Student: A tyrosine on a helix of this target, an AraC-type DNA-binding protein from Prevotella sp. tc2-28, lies right against our nanobody's CDR2 loop. What surrounds it?

Target: MCICTHKLSINCNMFSLVPIHFTEHHDVGFYASQLCITPRYLSQIAREVSGRTVVDYINQMLLMETSYLLQQTSLPIADIAVRLHFSETASLTRFFTRMKGVNPREFRKGR

Starting nanobody: QVQLVESGGGLVQAGGSLRLSCTASGYGFYPLSLAWYRQAPGKERELVAAIDIFGTANYADSVKGRFTISRDNTKNTVSLQMDSLKPEDTAVYYCNALIYDFETRGLYDFWGQGTQVTVSS

Tutor: That is target Y57, numbering each chain sequentially, with no antibody scheme. CDR2 also covers target Q60, while CDR1 and CDR3 reach target P19, M61 and M64. Every structure and change in binding here is computed, not measured.

Student: What do the binder swaps F54→N and R105→N do together?

Tutor: They are predicted to be very harmful. Binder F54 rests against target R52, D56, Y57 and Q60, and R105 hydrogen-bonds to target T23. Short, polar asparagines may replace neither, but the variant has no reliable pose to show which loss matters.

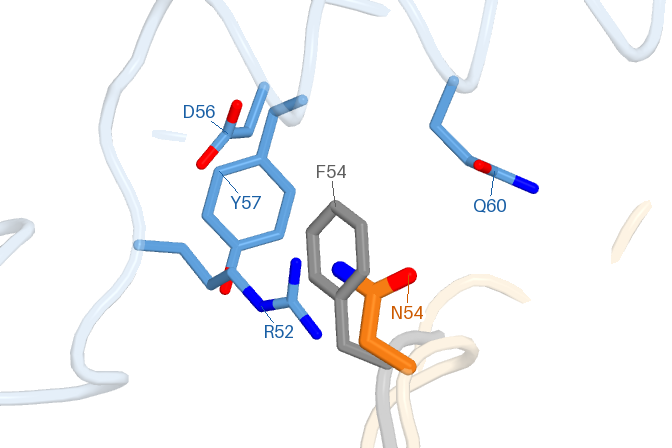
F54→N laid onto the earlier pose, with the old side chain gray, the new one orange, and target R52, D56, Y57 and Q60 blue. These views use one predicted model apiece and draw its polar contacts as dashes; only those that persist from model to model count as bonds in the text.

Student: And D52→E?

Tutor: That variant is less likely to bind, by the model. Aspartate hydrogen-bonds to target Y57, whereas glutamate leans on target F15, and binder Y100 loses its hydrogen bond to target E65. With these neighbours, the extra carbon may misplace the acid.

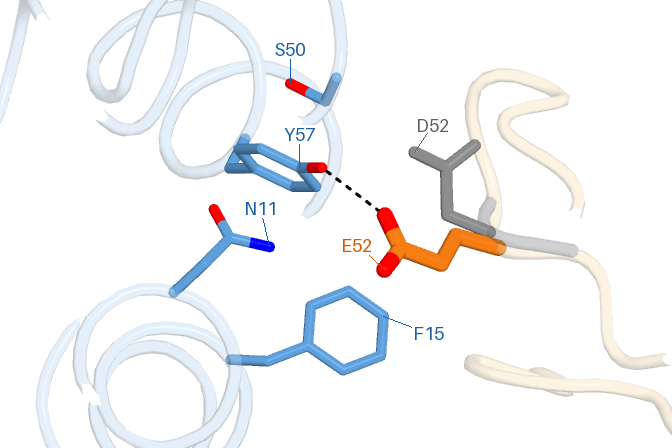
D52→E beside target F15 and Y57.

Student: What about Y27→F with L107→V?

Tutor: The pair is predicted to be beneficial, and this variant becomes the current lead. F27 in CDR1 still touches target Q72 without tyrosine's hydrogen bond, and the smaller V107 in CDR3 stays on target P19. Binder T56 lets go of target S50, so the contacts don't explain the gain.

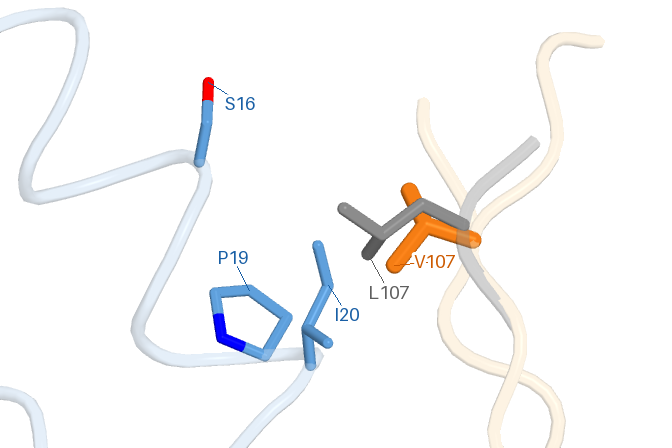
L107→V near target S16, P19 and I20.

Student: Building on that, how does I53→S with F102→I fare?

Tutor: It is far less likely to bind, by the model, and cannot be placed confidently. In the current lead, I53 covers target Y57 and Q60, and F102 spans target M64, E65 and Y68. Both swaps remove nonpolar surface, which probably loosens the fit.

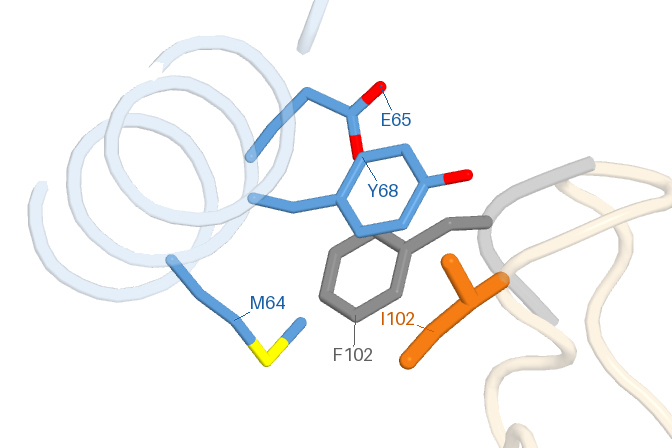
F102→I with target M64, E65 and Y68.

Student: Suppose Y30→D comes with I53→L?

Tutor: The prediction is strongly deleterious, with no dependable pose. Aspartate puts a charge where the CDR1 ring lies on target M64, and leucine shifts the branching against target Y57 and Q60. Either could spoil the packing.

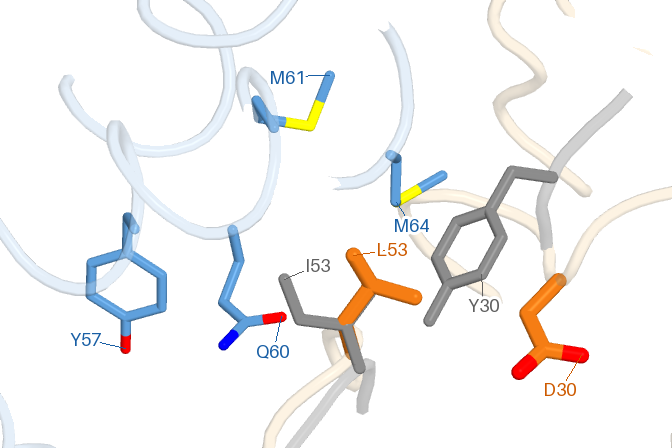
I53→L and Y30→D among target Y57, Q60, M61 and M64.

Student: What happens with F54→Q and R105→T?

Tutor: Binding is much less likely, by the model, and the pose is uncertain. Removing R105 might ease repulsion from nearby target R83, but sacrifices arginine's bond to target T23. Glutamine, meanwhile, may be too polar for the ring's place beside target Y57.

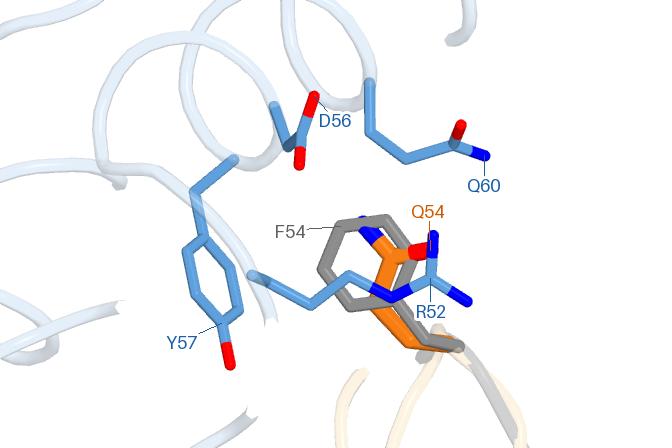
F54→Q laid onto the earlier pose, by target R52, D56, Y57 and Q60.

Student: And Y30→W with F102→I?

Tutor: This is predicted to be highly harmful, and no trustworthy pose emerges. Tryptophan could crowd target M64, while isoleucine could fall short of phenylalanine's reach across target M64, E65 and Y68. Their effects can't be separated.

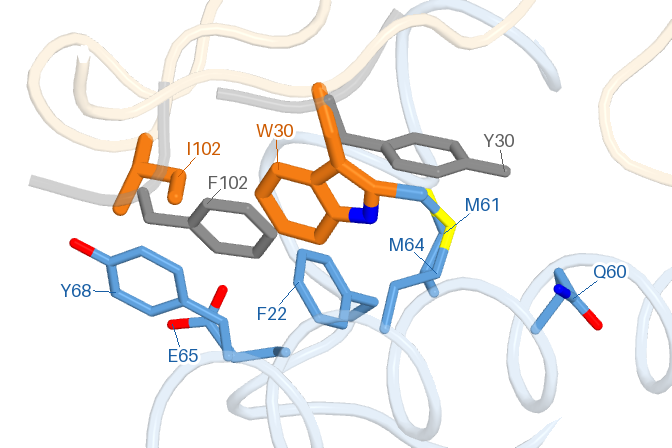
F102→I and Y30→W around target M61, M64, E65 and Y68.

Student: How about F27→Y with F102→W?

Tutor: By the model, that variant is far less likely to bind. Y27 makes no lasting contact where F27 touches target Q72. W102 keeps target Y68 but loses M64 and E65, suggesting that the larger ring sits poorly along this helix.

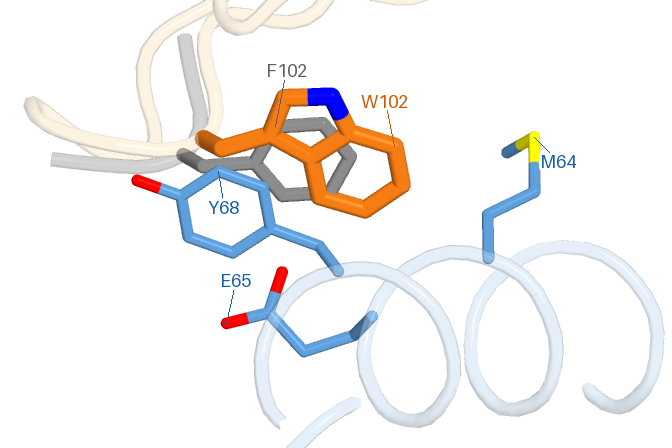
F102→W beside target M64, E65 and Y68.

Student: What does R105→Y do alone?

Tutor: It is predicted to be strongly deleterious. Tyrosine hydrogen-bonds to target E65 and R83 and removes the like-charge pairing with R83, yet gives up arginine's bond and packing at target T23. That contact or the positive charge may be worth more than the new bonds.

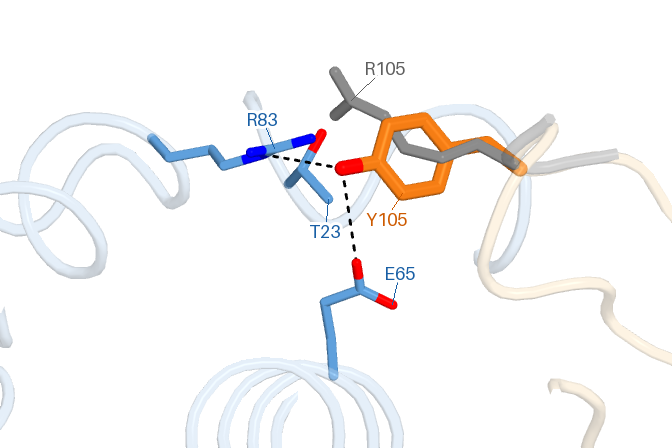
R105→Y with target T23, E65 and R83.

Student: And F27→Y with S33→F?

Tutor: Together they are predicted to be neutral, so the current lead stays. Y27 loses target Q72, while F33 reaches target M1 and F15, where serine has no steady partner. Binder Y100 also gains target P19. Gains and losses may cancel.

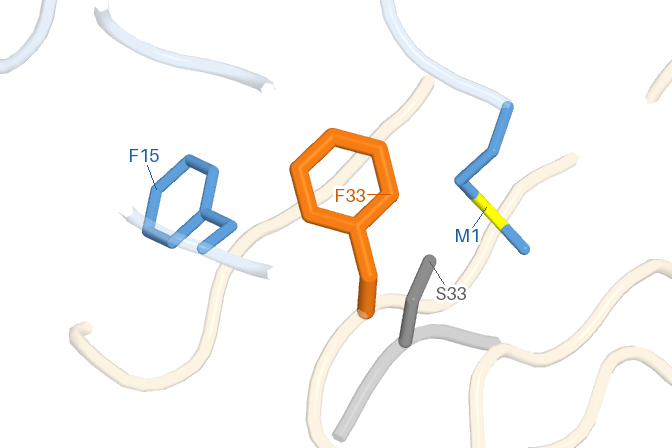
S33→F near target M1 and F15.

Student: What if D52→E is paired with I53→M?

Tutor: This variant is more likely to bind, by the model, and becomes the current lead. D52 only grazes target Y57 by this stage, but E52 hydrogen-bonds to it. M53 keeps isoleucine's contacts with target Y57 and Q60, and binder Y30 gains a hydrogen bond to target Q60 and packing against M61. Since D52→E alone is predicted to harm the starting design, flexible methionine may give glutamate room to settle.

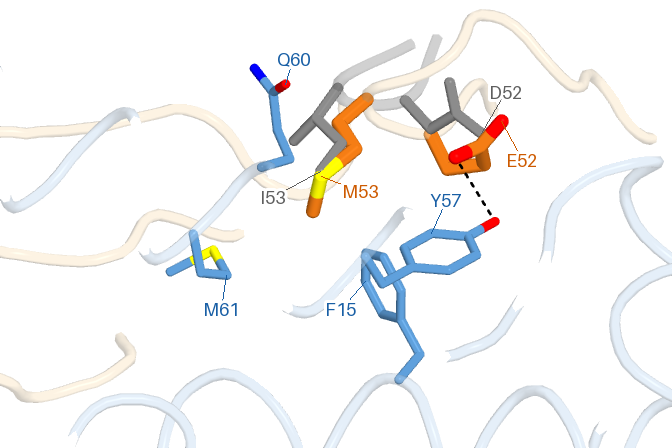
I53→M and D52→E among target F15, Y57, Q60 and M61.

Student: From there, what does L32→F do?

Tutor: The swap is predicted to be harmful. Leucine in CDR1 nestles among target F15, P19 and M61, while phenylalanine keeps only P19. Despite some new packing elsewhere, binder Y30 loses target Q60 and M61, and R105 loses a salt bridge to target E65. The ring probably doesn't fit.

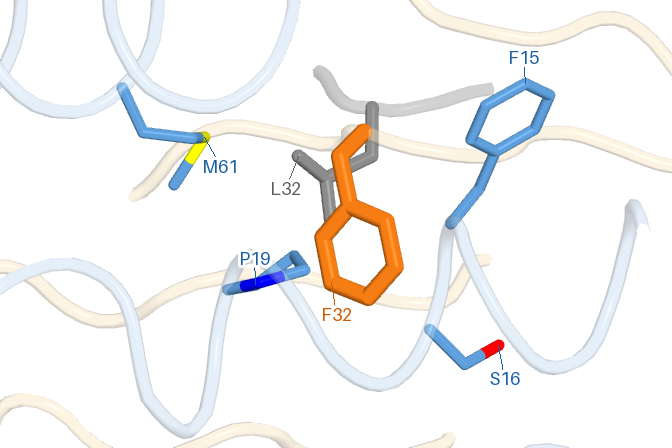
L32→F beside target F15, P19 and M61.

Student: And F54→L?

Tutor: It is predicted to be helpful, and joins the current lead. Leucine retains the ring's contacts with target R52, D56, Y57 and Q60, and its backbone hydrogen-bonds to R52. Binder E52 now presses against target Y57, and M53 against target M61. A smaller nonpolar side chain seems to let CDR2 sit closer.

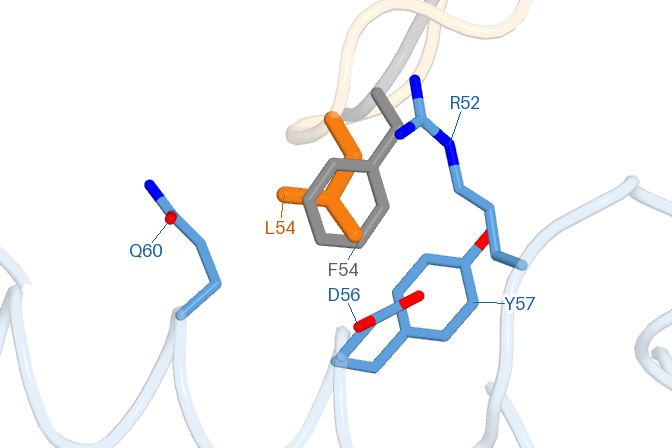
F54→L with target R52, D56, Y57 and Q60.

Student: What about S33→I with L34→M?

Tutor: The model makes binding less likely. Neither original CDR1 residue holds the target steadily; afterwards I33 just brushes target F15, and M34 still has no stable partner there. The contacts leave the decline unexplained.

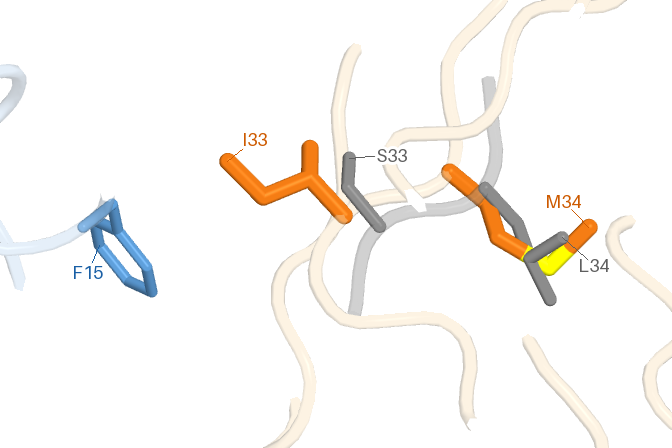
S33→I and L34→M with target F15.

Student: How does L32→W with F102→I turn out?

Tutor: It is predicted to be very deleterious, leaving no credible pose. Tryptophan may overfill leucine's space among target F15, P19 and M61, while isoleucine removes the ring lying against target M64 and Y68. Either could be responsible.

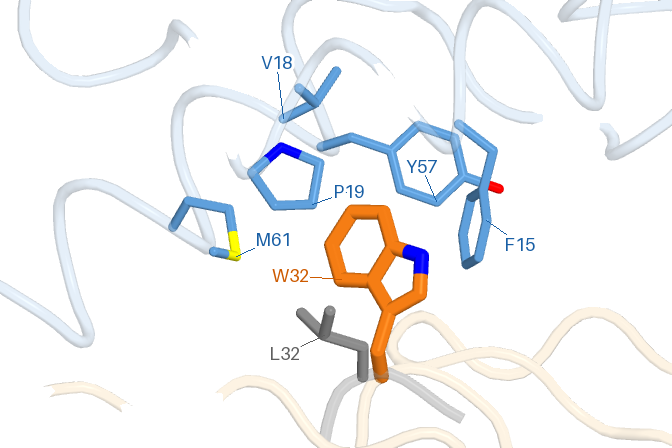
L32→W among target F15, P19, Y57 and M61.

Student: And S33→I by itself?

Tutor: That is predicted to be harmful, so it needs no change at binder L34 to set the design back. Isoleucine touches target M1 where serine has no steady contact. Its branching next to the backbone might disturb the loop, though the contacts don't show that.

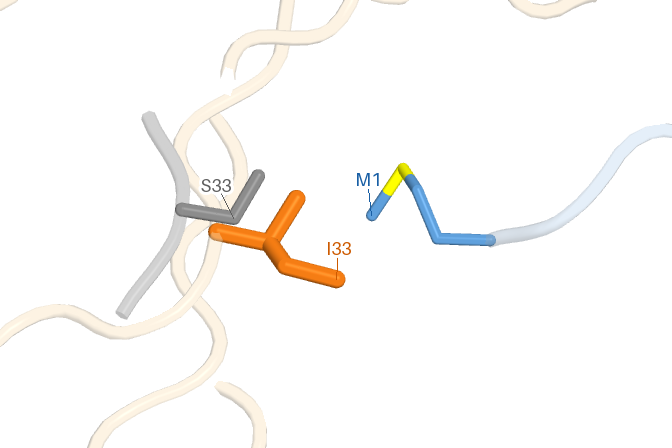
S33→I near target M1.

Student: What follows from M53→T and T56→S?

Tutor: The variant is much less likely to bind, by the model, and its placement is unresolved. M53 fits against target F15, Y57, Q60 and M61, whereas T56 only skims target S50 and R52. Losing methionine's reach is a plausible cause, but isn't tested alone.

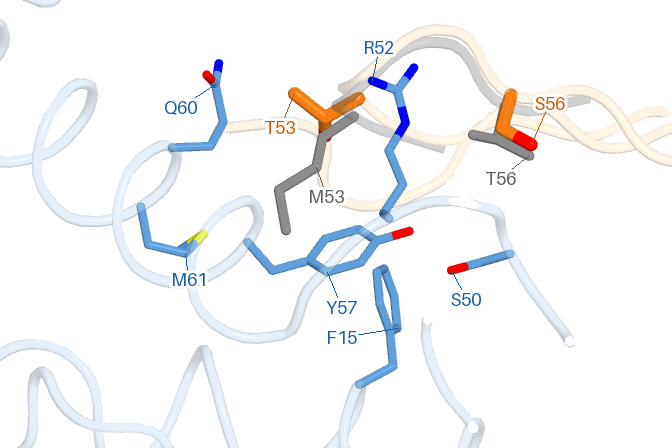
M53→T and T56→S laid onto the earlier pose, by target F15, S50, R52, Y57, Q60 and M61.

Student: And L54→H with T56→L?

Tutor: The prediction is severely harmful, without a reliable pose. Histidine brings a polar ring to leucine's seat by target R52 and Y57, and L56 adds bulk near target S50. Either might unseat CDR2.

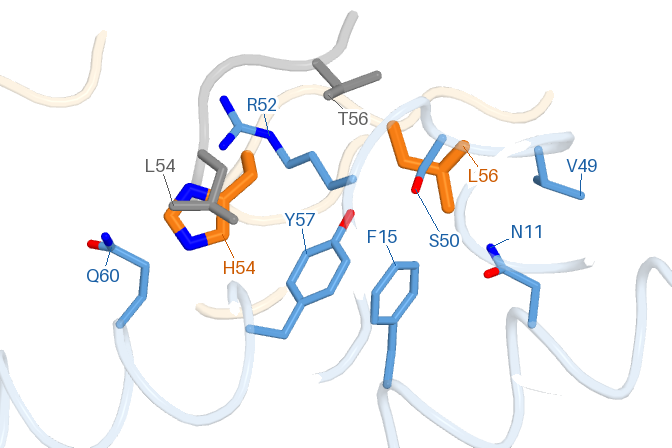
L54→H and T56→L near target S50, R52, Y57 and Q60.

Student: What about M53→F with L54→E?

Tutor: These swaps are predicted to be strongly deleterious, and the pose is again doubtful. A rigid ring may not follow methionine between target F15 and Y57. Glutamate could pair with target R52, but it also replaces nonpolar packing with a negative charge near target D56.

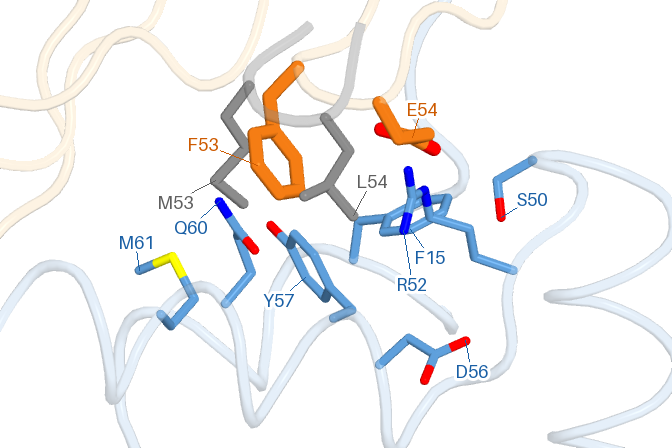
L54→E and M53→F among target F15, R52, D56, Y57 and Q60.

Student: So which design comes out best?

Tutor: The current lead, carrying Y27→F, D52→E, I53→M, F54→L and L107→V. By the model, it is far more likely to bind than the starting nanobody, and its interface is confidently predicted.

Its sequence: QVQLVESGGGLVQAGGSLRLSCTASGFGFYPLSLAWYRQAPGKERELVAAIEMLGTANYADSVKGRFTISRDNTKNTVSLQMDSLKPEDTAVYYCNALIYDFETRGVYDFWGQGTQVTVSS

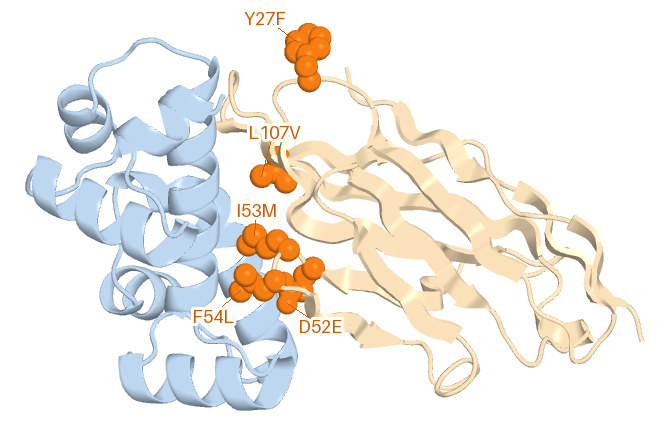
The final complex, with the target pale blue, the binder pale orange and the changed side chains as orange spheres.

Student: What does this target want from a binder?

Tutor: The predictions favor well-fitted nonpolar side chains around target F15, Y57 and M61: leucine at binder position 32, flexible methionine at 53 and leucine at 54. Binder aromatics Y30, Y100 and F102 cover the target helix from Q60 to Y68, and small V107 rests on target P19. Hydrogen bonds complete the fit, from E52 to target Y57 when M53 is alongside, Y30 to target Q60, Y100 to target E65 and R105 to target T23.

They disfavor phenylalanine at 32, isoleucine at 33 and tyrosine at 105. Polar side chains at 53 or 54 and replacements for Y30 or F102 also look risky, though that evidence comes only from paired swaps. Throughout, a fit that suits the neighbouring residues seems to count for more than extra bulk or one new contact.